# Shaping a minibinder for a peptidase M15A domain protein

A phenylalanine on a helix near the start of the target's chain sits in the middle of this binding site. Together with a tryptophan from another helix, it forms a hydrophobic patch bordered by polar and charged side chains. The target is a peptidase M15A C-terminal domain-containing protein from Actinomadura sp. WMMB 499, possibly just one domain of it, and its partner is an 82-residue minibinder.

Target sequence: MRLEHEFVTNVLRSRDIEWRSTGNCSDREKPTCTSFSGLRWTTLEGLLRFADESGCRIVVTGGTERGHAPGPHSHYNGYKIDIAPNRCVDGEIEGYDREGVRGDGAKLYRSPQGGLYARESDHWDITYT

Starting binder: DQEEIIKTLMEFMSPEDQKLFKKFLKAYRKVIKELKAGAKIATKSFTHKGKTYTLTLESDPSKTEDKYFNKMLAQFFKSLNQ

Predicted structure:
Amino acid sequence: MRLEHEFVTNVLRSRDIEWRSTGNCSDREKPTCTSFSGLRWTTLEGLLRFADESGCRIVVTGGTERGHAPGPHSHYNGYKIDIAPNRCVDGEIEGYDREGVRGDGAKLYRSPQGGLYARESDHWDITYT
Amino acid sequence: DQEEIIKTLMEFMSPEDQKLFKKFLKAYRKVIKELKAGAKIATKSFTHKGKTYTLTLESDPSKTEDKYFNKMLAQFFKSLNQ
């Protein structure tokens, strides 16, 4: 199921999950925006369960907007969410099962629910399939 | 499917919010029935704890059942954030 931006933002707000964009916008077609239009339910569910289990302050920095790597399980296709790193988030994810290193050097962790967490230069890239 | 989404969302709701959500779901089923019967717009209102809530959906031949469900969810969560 593909979700609407307004639904996702209302859920995030009700759970005190913040989101940010460098362009202060939500247009899916602009890489400086943060959009949730077309986000898959399983991806949102994964984020909600992570937030609940960790108790961490969560700031979403990337959704379905353009400007991310292409592919079948891409941001644009609704499989990925980016969140800002912080001590709480980092500590939680680094306790998951380590799954090696991606070709670009990003460390990979796998959650008990099957989410794949990649540590990129300025965020965690979270993939649910 | 919609039932699994409902179940998961309720896990994150308080008992009070669950009661309100169930009333929205009841209104939604009636609104969808009216739209399927040919209505171009359907509205249901109900009261909960002294407040009046209204669900309105417009018929759109390009919309799937999932898109109507998404719009209902958006209206529900918007009412919680008010």
């Amino acid at each position: 199921m593909r979700l609407e931006h307004e639904f996702v933002t209302n859920v995030l707000r009700s759970r005190d999950i913040e989101w940010r964009s460098t362009g202060n916008c939500s247009d899916r077609e602009k890489p400086t925006c943060t959009s949730f239009s077309g986000l898959r339910w399983t991806t949102l569910e994964g984020l909600l369960r992570f937030a609940d289990e960790s108790g961490c302050r969560i700031v979403v920095t990337g959704g379905t907007e353009r400007g991310h790597a292409p592919g079948p399980h891409s941001h644009y296709n609704g499989y990925k969410i980016d969140i800002a790193p912080n001590r709480c988030v980092d500590g939680e994810i680094e306790g998951y099962d380590r799954e090696g290193v991606r070709g670009d050097g990003a460390k990979l962790y796998r959650s008990p629910q099957g989410g794949l967490y990649a540590r990129e230069s300025d965020h965690w890239d979270i993939t649910y399939t | 499917d919609q039932e699994e989404i409902i179940k998961t969302l309720m896990e994150f709701m308080s008992p009070e919010d669950q009661k309100l959500f169930k009333k929205f779901l009841k209104a939604y089923r009636k609104v969808i029935k009216e739209l399927k019967a040919g209505a171009k717009i359907a509205t249901k209102s109900f009261t909960h704890k002294g407040k009046t809530y209204t669900l309105t959906l417009e018929s759109d031949p390009s919309k799937t059942e999932d898109k109507y469900f998404n719009k209902m969810l958006a209206q529900f969560f918007k009412s919680l954030n008010q």

Every structure and binding outcome here is a computer prediction, with nothing measured in the lab.

The binder meets the target with its first and third helices. Its Ile5, Thr8, Leu9, Leu73, Ala74 and Phe77 cover the patch around the target's Phe7 and Trp41. At the edges, binder Glu11 forms a salt bridge with target Arg49, and binder Asn70 hydrogen-bonds to the backbone of the target's opening loop. Each candidate is made from the best design so far, called the working design, and compared with it.

1. The first candidate combines I5L, F69L, N70L and F77K, and scores below the starting design, which stays in place. Originally, binder Ile5 and Phe69 touch target Met1, Asn70 bonds to the target's backbone, and Phe77 rests against target Phe7, Asn10 and Val11. The candidate cannot be placed reliably on the target. Losing hydrogen bonds and bringing a charge to the hydrophobic patch are both plausible causes.

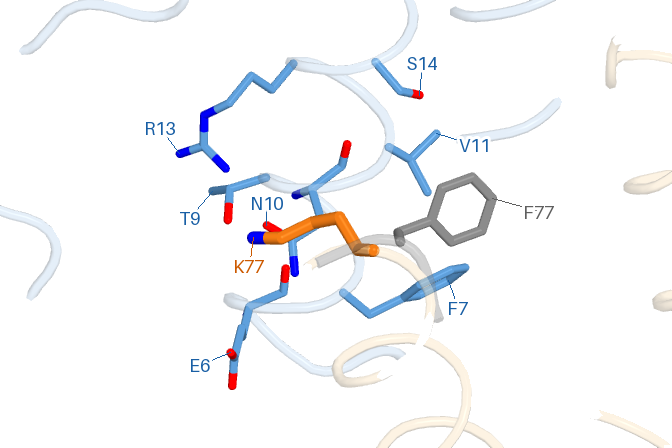
F77K is laid onto the earlier pose, with the old side chain gray, the new one orange, and target residues including Phe7, Asn10 and Val11 blue. Throughout, dashed lines are the polar contacts of just the one model drawn; the text follows the consensus of the predictions, so the two can differ.

2. I5M, in the first helix, scores about level with the working design and is not kept. Isoleucine lies against the target's Met1 and Trp41, and the longer, more flexible methionine keeps both while also reaching target Phe7. The added contact brings no clear gain by itself.

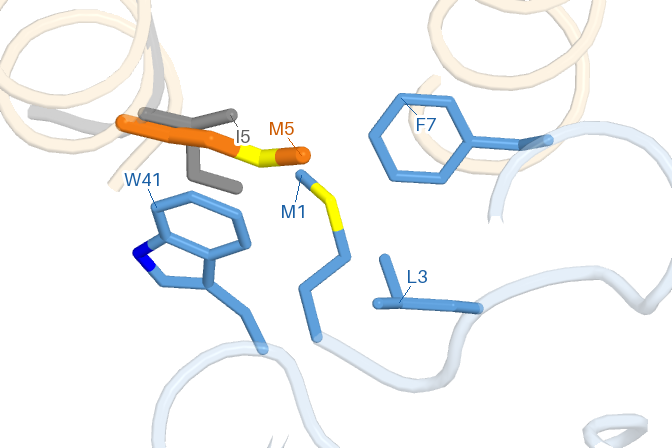
I5M is shown with the target's Met1, Leu3, Phe7 and Trp41.

3. One position along, I6V is predicted to be harmless but no help, so isoleucine stays. Neither side chain makes lasting contact with the target, which may be why trimming a carbon matters so little.

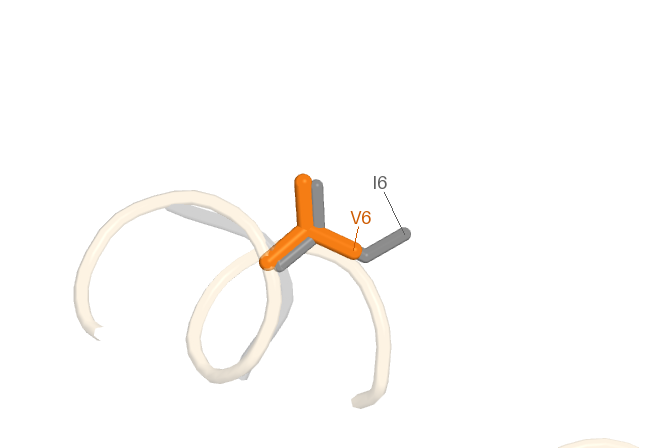
I6V is shown with no target residue near enough to draw.

4. With I5M, S45T, K49N and K71R together, the modelled interface improves, and this becomes the working design. Binder Met5 again adds target Phe7 to its contacts. The other positions, in a strand, a loop and the third helix respectively, have no steady partner on the target before or after. Since I5M alone makes little difference, the gain seems to need at least one of its companions, though the contacts do not show why.

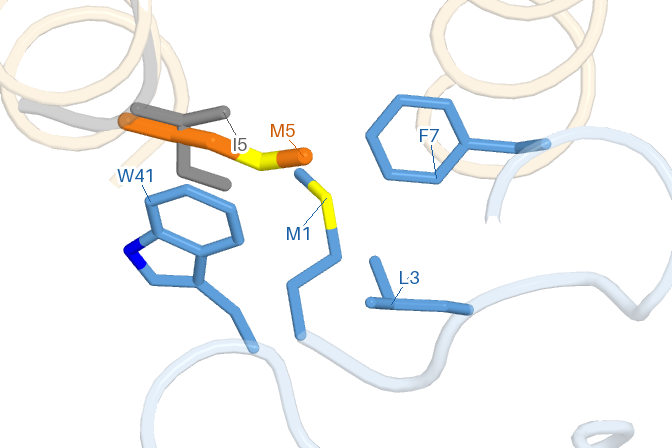
I5M appears beside target residues Met1, Leu3, Phe7 and Trp41.

5. A74F, in the third helix, scores far below the working design and is dropped. The alanine nestles against the target's Glu6 and Phe7, while its backbone hydrogen-bonds to target Asn10. With phenylalanine, no dependable binding arrangement emerges. The two helices probably approach too closely here to admit a ring.

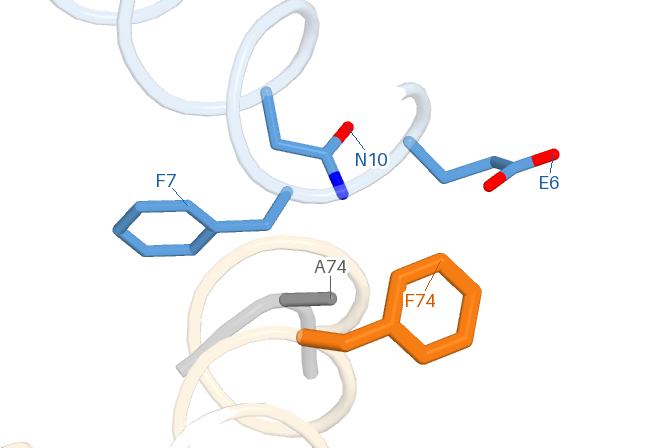
A74F is drawn with the target's Glu6, Phe7 and Asn10.

6. The candidate carrying L9F, K67I and K78Q is expected to be a much weaker binder and is set aside. Binder Leu9 sits against target Phe7 and Trp41, whereas the third-helix lysines only graze target Glu4 and Asn10, respectively. The new complex is too uncertain to interpret. Crowding by a ring at position 9 is a reasonable suspect, but that substitution is not tested alone.

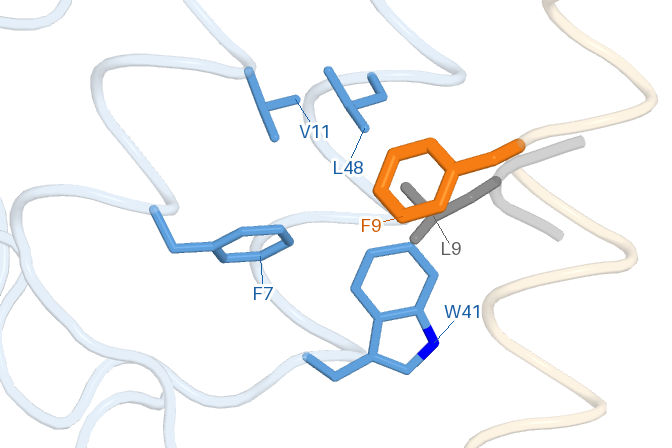
L9F is shown among target residues Phe7, Val11, Trp41 and Leu48.

7. N70D is predicted to be very harmful, so asparagine remains. In the working design, this third-helix residue touches the target's Leu3 and Glu4 and hydrogen-bonds to the latter's backbone. The candidate has no trustworthy placement. Aspartate is nearly the same shape, but its side chain cannot donate a hydrogen bond and would bring negative charge close to a glutamate, either of which could explain the loss.

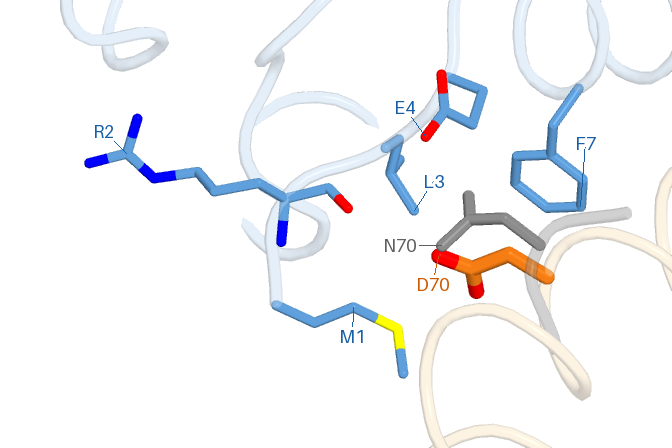
N70D appears with the target's Met1, Arg2, Leu3, Glu4 and Phe7.

8. K67S scores far above the working design and takes its place. Where the lysine on the third helix only brushes target Glu4, serine forms a hydrogen bond with it. Charge alone would suggest lysine as the natural partner for glutamate. A short hydroxyl side chain may do better here because it sits at a suitable distance and gives up little freedom of movement on bonding.

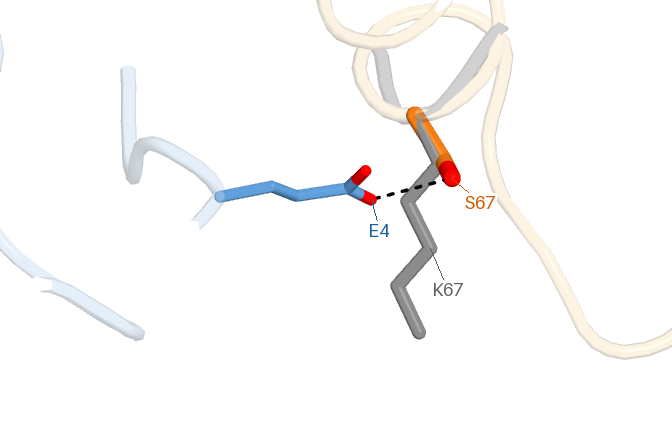
K67S is shown next to target Glu4.

9. With L9M, the modelled interface deteriorates sharply, and leucine is retained. Methionine still touches the target's Phe7 and Trp41, but contacts disappear over on the binder's third helix. Ser67 and Asn70 lose their hydrogen bonds to target Glu4, and Asn70 also parts from target Leu3. Leucine's branched shape may set how the whole binder seats itself.

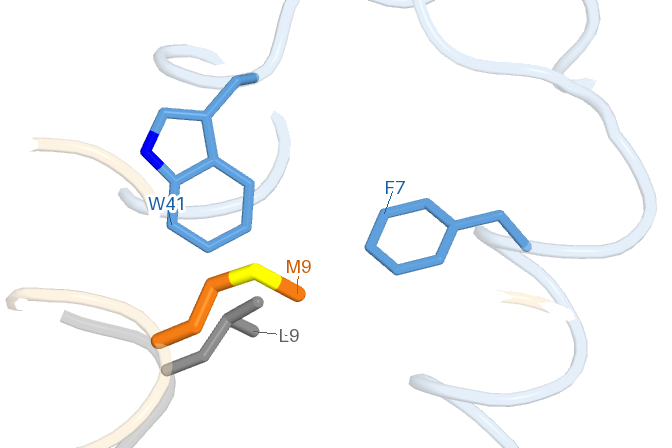
L9M is drawn with target Phe7 and Trp41.

10. Together, K7R and M10K in the first helix and F24Y in the second are predicted to be helpful, and all three enter the working design. None of these binder positions holds a consistent contact with the target, before or after. An effect on the binder's own fold or charge is possible, but the contacts leave the gain unexplained.

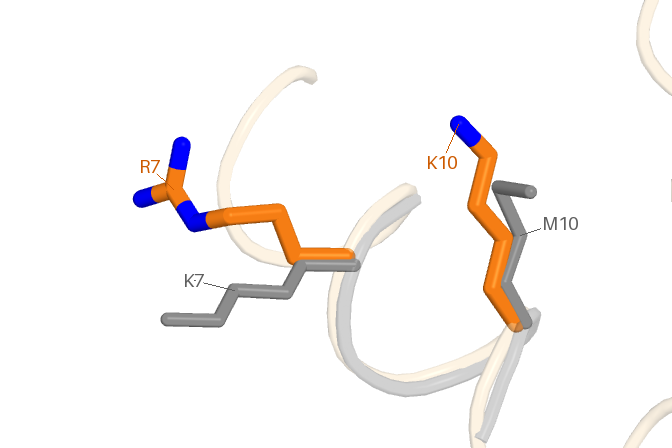
K7R and M10K are shown with no target residue in drawing range.

11. I6V, now on the updated working design, leaves the score essentially unchanged and is not adopted. The position still has no regular contact with the target. Elsewhere, binder Phe12 loses touch with target Asp52, apparently at little cost.

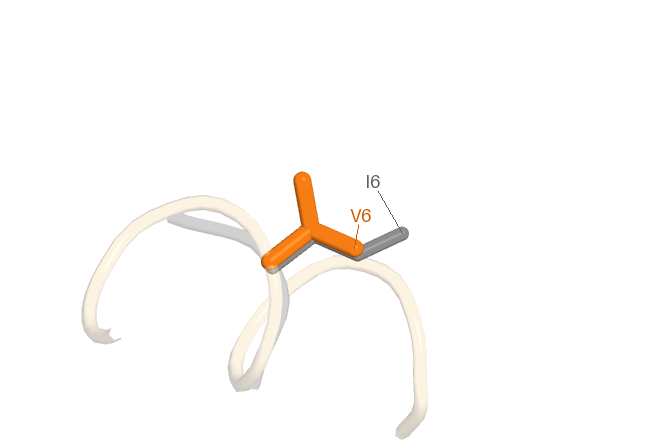
I6V appears without target residues, as none lies close enough.

12. L73Q, in the third helix, is expected to give a far weaker binder and is discarded. Glutamine still meets target Phe7, as leucine does. However, the binder's Met5 and Leu9 both lose that ring, and Met5 also loses target Leu3. A polar amide seems to unsettle the hydrophobic cluster that the two binder helices build together.

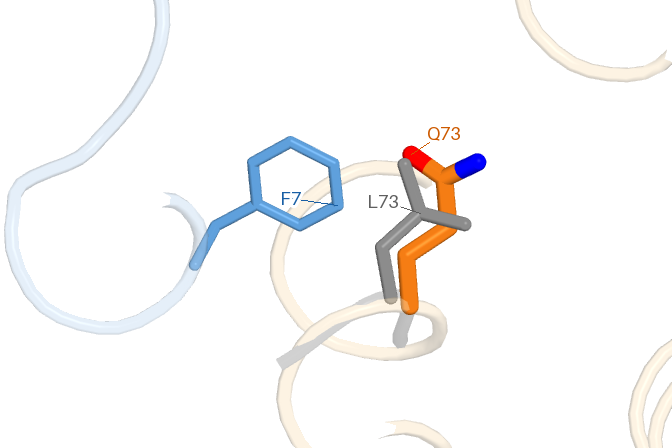
L73Q is shown beside the target's Phe7.

13. Combining T8V, Y28F and F46V gives a candidate that scores far below the working design and goes no further. Valine keeps the threonine's contacts with target Trp41 and Glu45, but binder Asn70 loses its hydrogen bond to the backbone of target Arg2. Positions 28 and 46, in the binder's second helix and first strand, stay off the interface. The cause could be the missing hydroxyl beside a glutamate or altered packing within the binder.

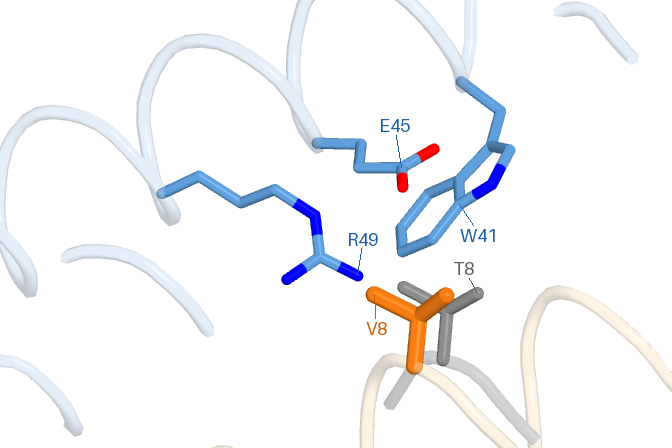
T8V is drawn with target Trp41, Glu45 and Arg49.

14. The modelled interface deteriorates badly with F77E, and the substitution is rejected. The phenylalanine on the third helix covers the target's Phe7, Asn10 and Val11, while the glutamate version finds no convincing position on the target. A carboxylate is costly to pull out of water, and this largely nonpolar surface probably offers little in return.

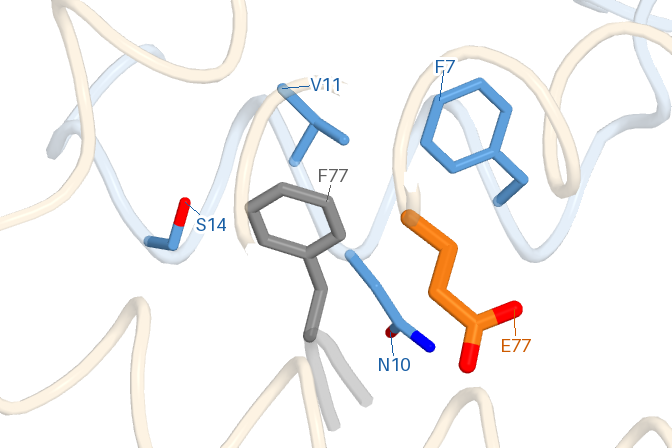
F77E is overlaid on the earlier pose with target Phe7, Asn10, Val11 and Ser14.

15. Next door, F76T scores on a par with the working design, which stays as it is. Neither residue engages the target steadily, although binder Phe77 picks up a contact with target Ser14. Neighbours on a helix point about 100 degrees apart, so adjacent phenylalanines can have very different roles.

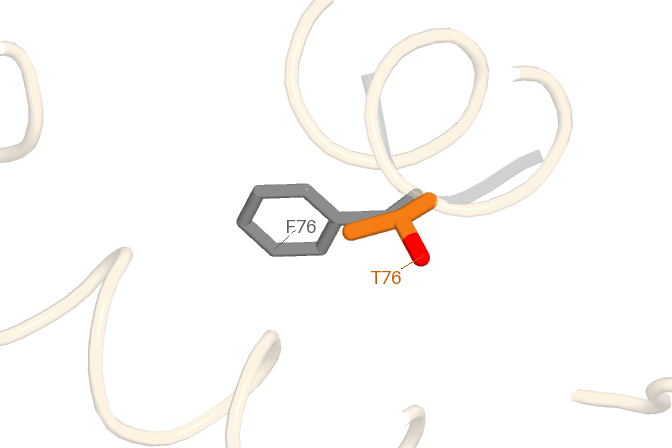
F76T is shown with no target residue close enough to include.

16. The set M5A, E11Q, F12M and F77D is predicted to be highly harmful and is not carried forward. In the working design, Met5 and Phe77 cover the hydrophobic patch, Glu11 pairs with target Arg49, and Phe12 lies among target Arg15, Leu48, Arg49 and Asp52. The candidate's placement is unreliable, and no single substitution can be blamed. Still, every candidate with a charge at position 77 fares poorly.

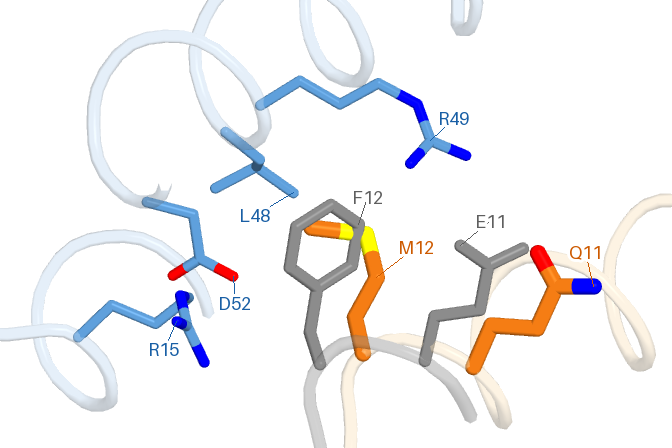
F12M and E11Q are laid onto the earlier pose with target Arg15, Leu48, Arg49 and Asp52.

17. Q2V, at the start of the first helix, scores far below the working design, so glutamine stays. That glutamine only skims target Met1, yet with valine the complex can no longer be modelled with confidence. So slight a contact does not account for so large a drop.

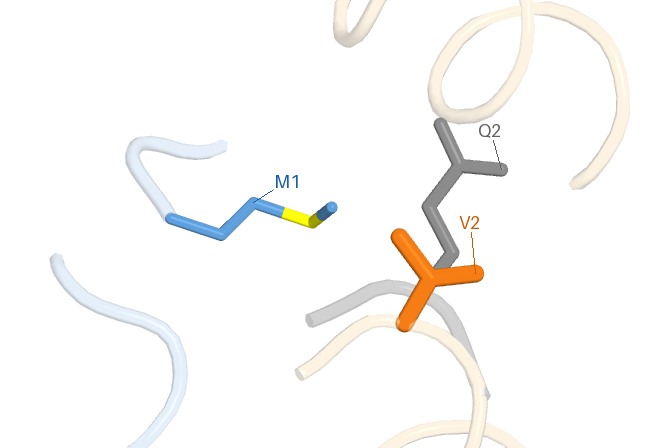
Q2V appears alongside target Met1.

18. K78A, in the third helix, is predicted to be harmless, with no gain, and is left out. Lysine and alanine both make only glancing contact with target Asn10, suggesting that the long, charged side chain contributes little here.

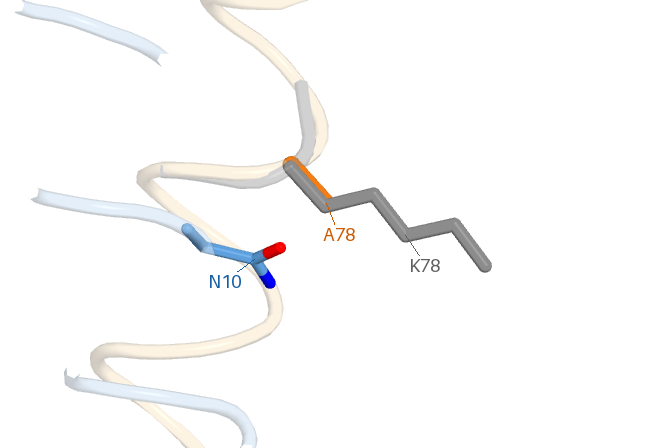
K78A is shown with the target's Asn10.

The best design overall is candidate 10, which carries I5M, K7R, M10K, F24Y, S45T, K49N, K67S and K71R. It scores far above the starting design, and its interface is predicted with confidence.

Final binder: DQEEMIRTLKEFMSPEDQKLFKKYLKAYRKVIKELKAGAKIATKTFTHNGKTYTLTLESDPSKTEDSYFNRMLAQFFKSLNQ

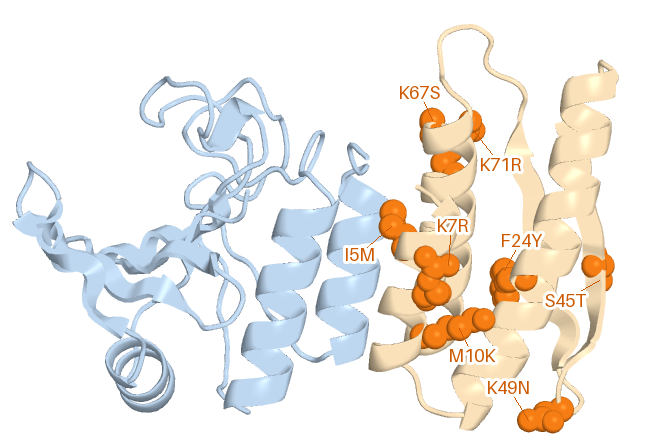
The final complex has the target in pale blue and the binder in pale orange, with side chains that differ from the start as orange spheres.

The predictions favor a closely fitted hydrophobic surface over the target's Phe7 and Trp41. On the binder, that means leucines at 9 and 73, a small alanine at 74, phenylalanine at 77, and methionine or isoleucine at 5. Beside this patch, they favor short, neutral hydrogen-bonding side chains, with Ser67 meeting target Glu4 and Asn70 holding the backbone of the target's opening loop. Binder Thr8, Glu11 and Phe12 line the target helix bearing Glu45 and Arg49, though none is tested alone.

Single substitutions at binder positions 6, 76 and 78 are tolerated, but a marginal contact does not guarantee freedom, as valine at position 2 shows. Above all, the predictions argue against bulk at 74, a polar side chain at 73, a charge at 77, an acid at 70, and trading away the leucine at 9, even for another hydrophobic residue.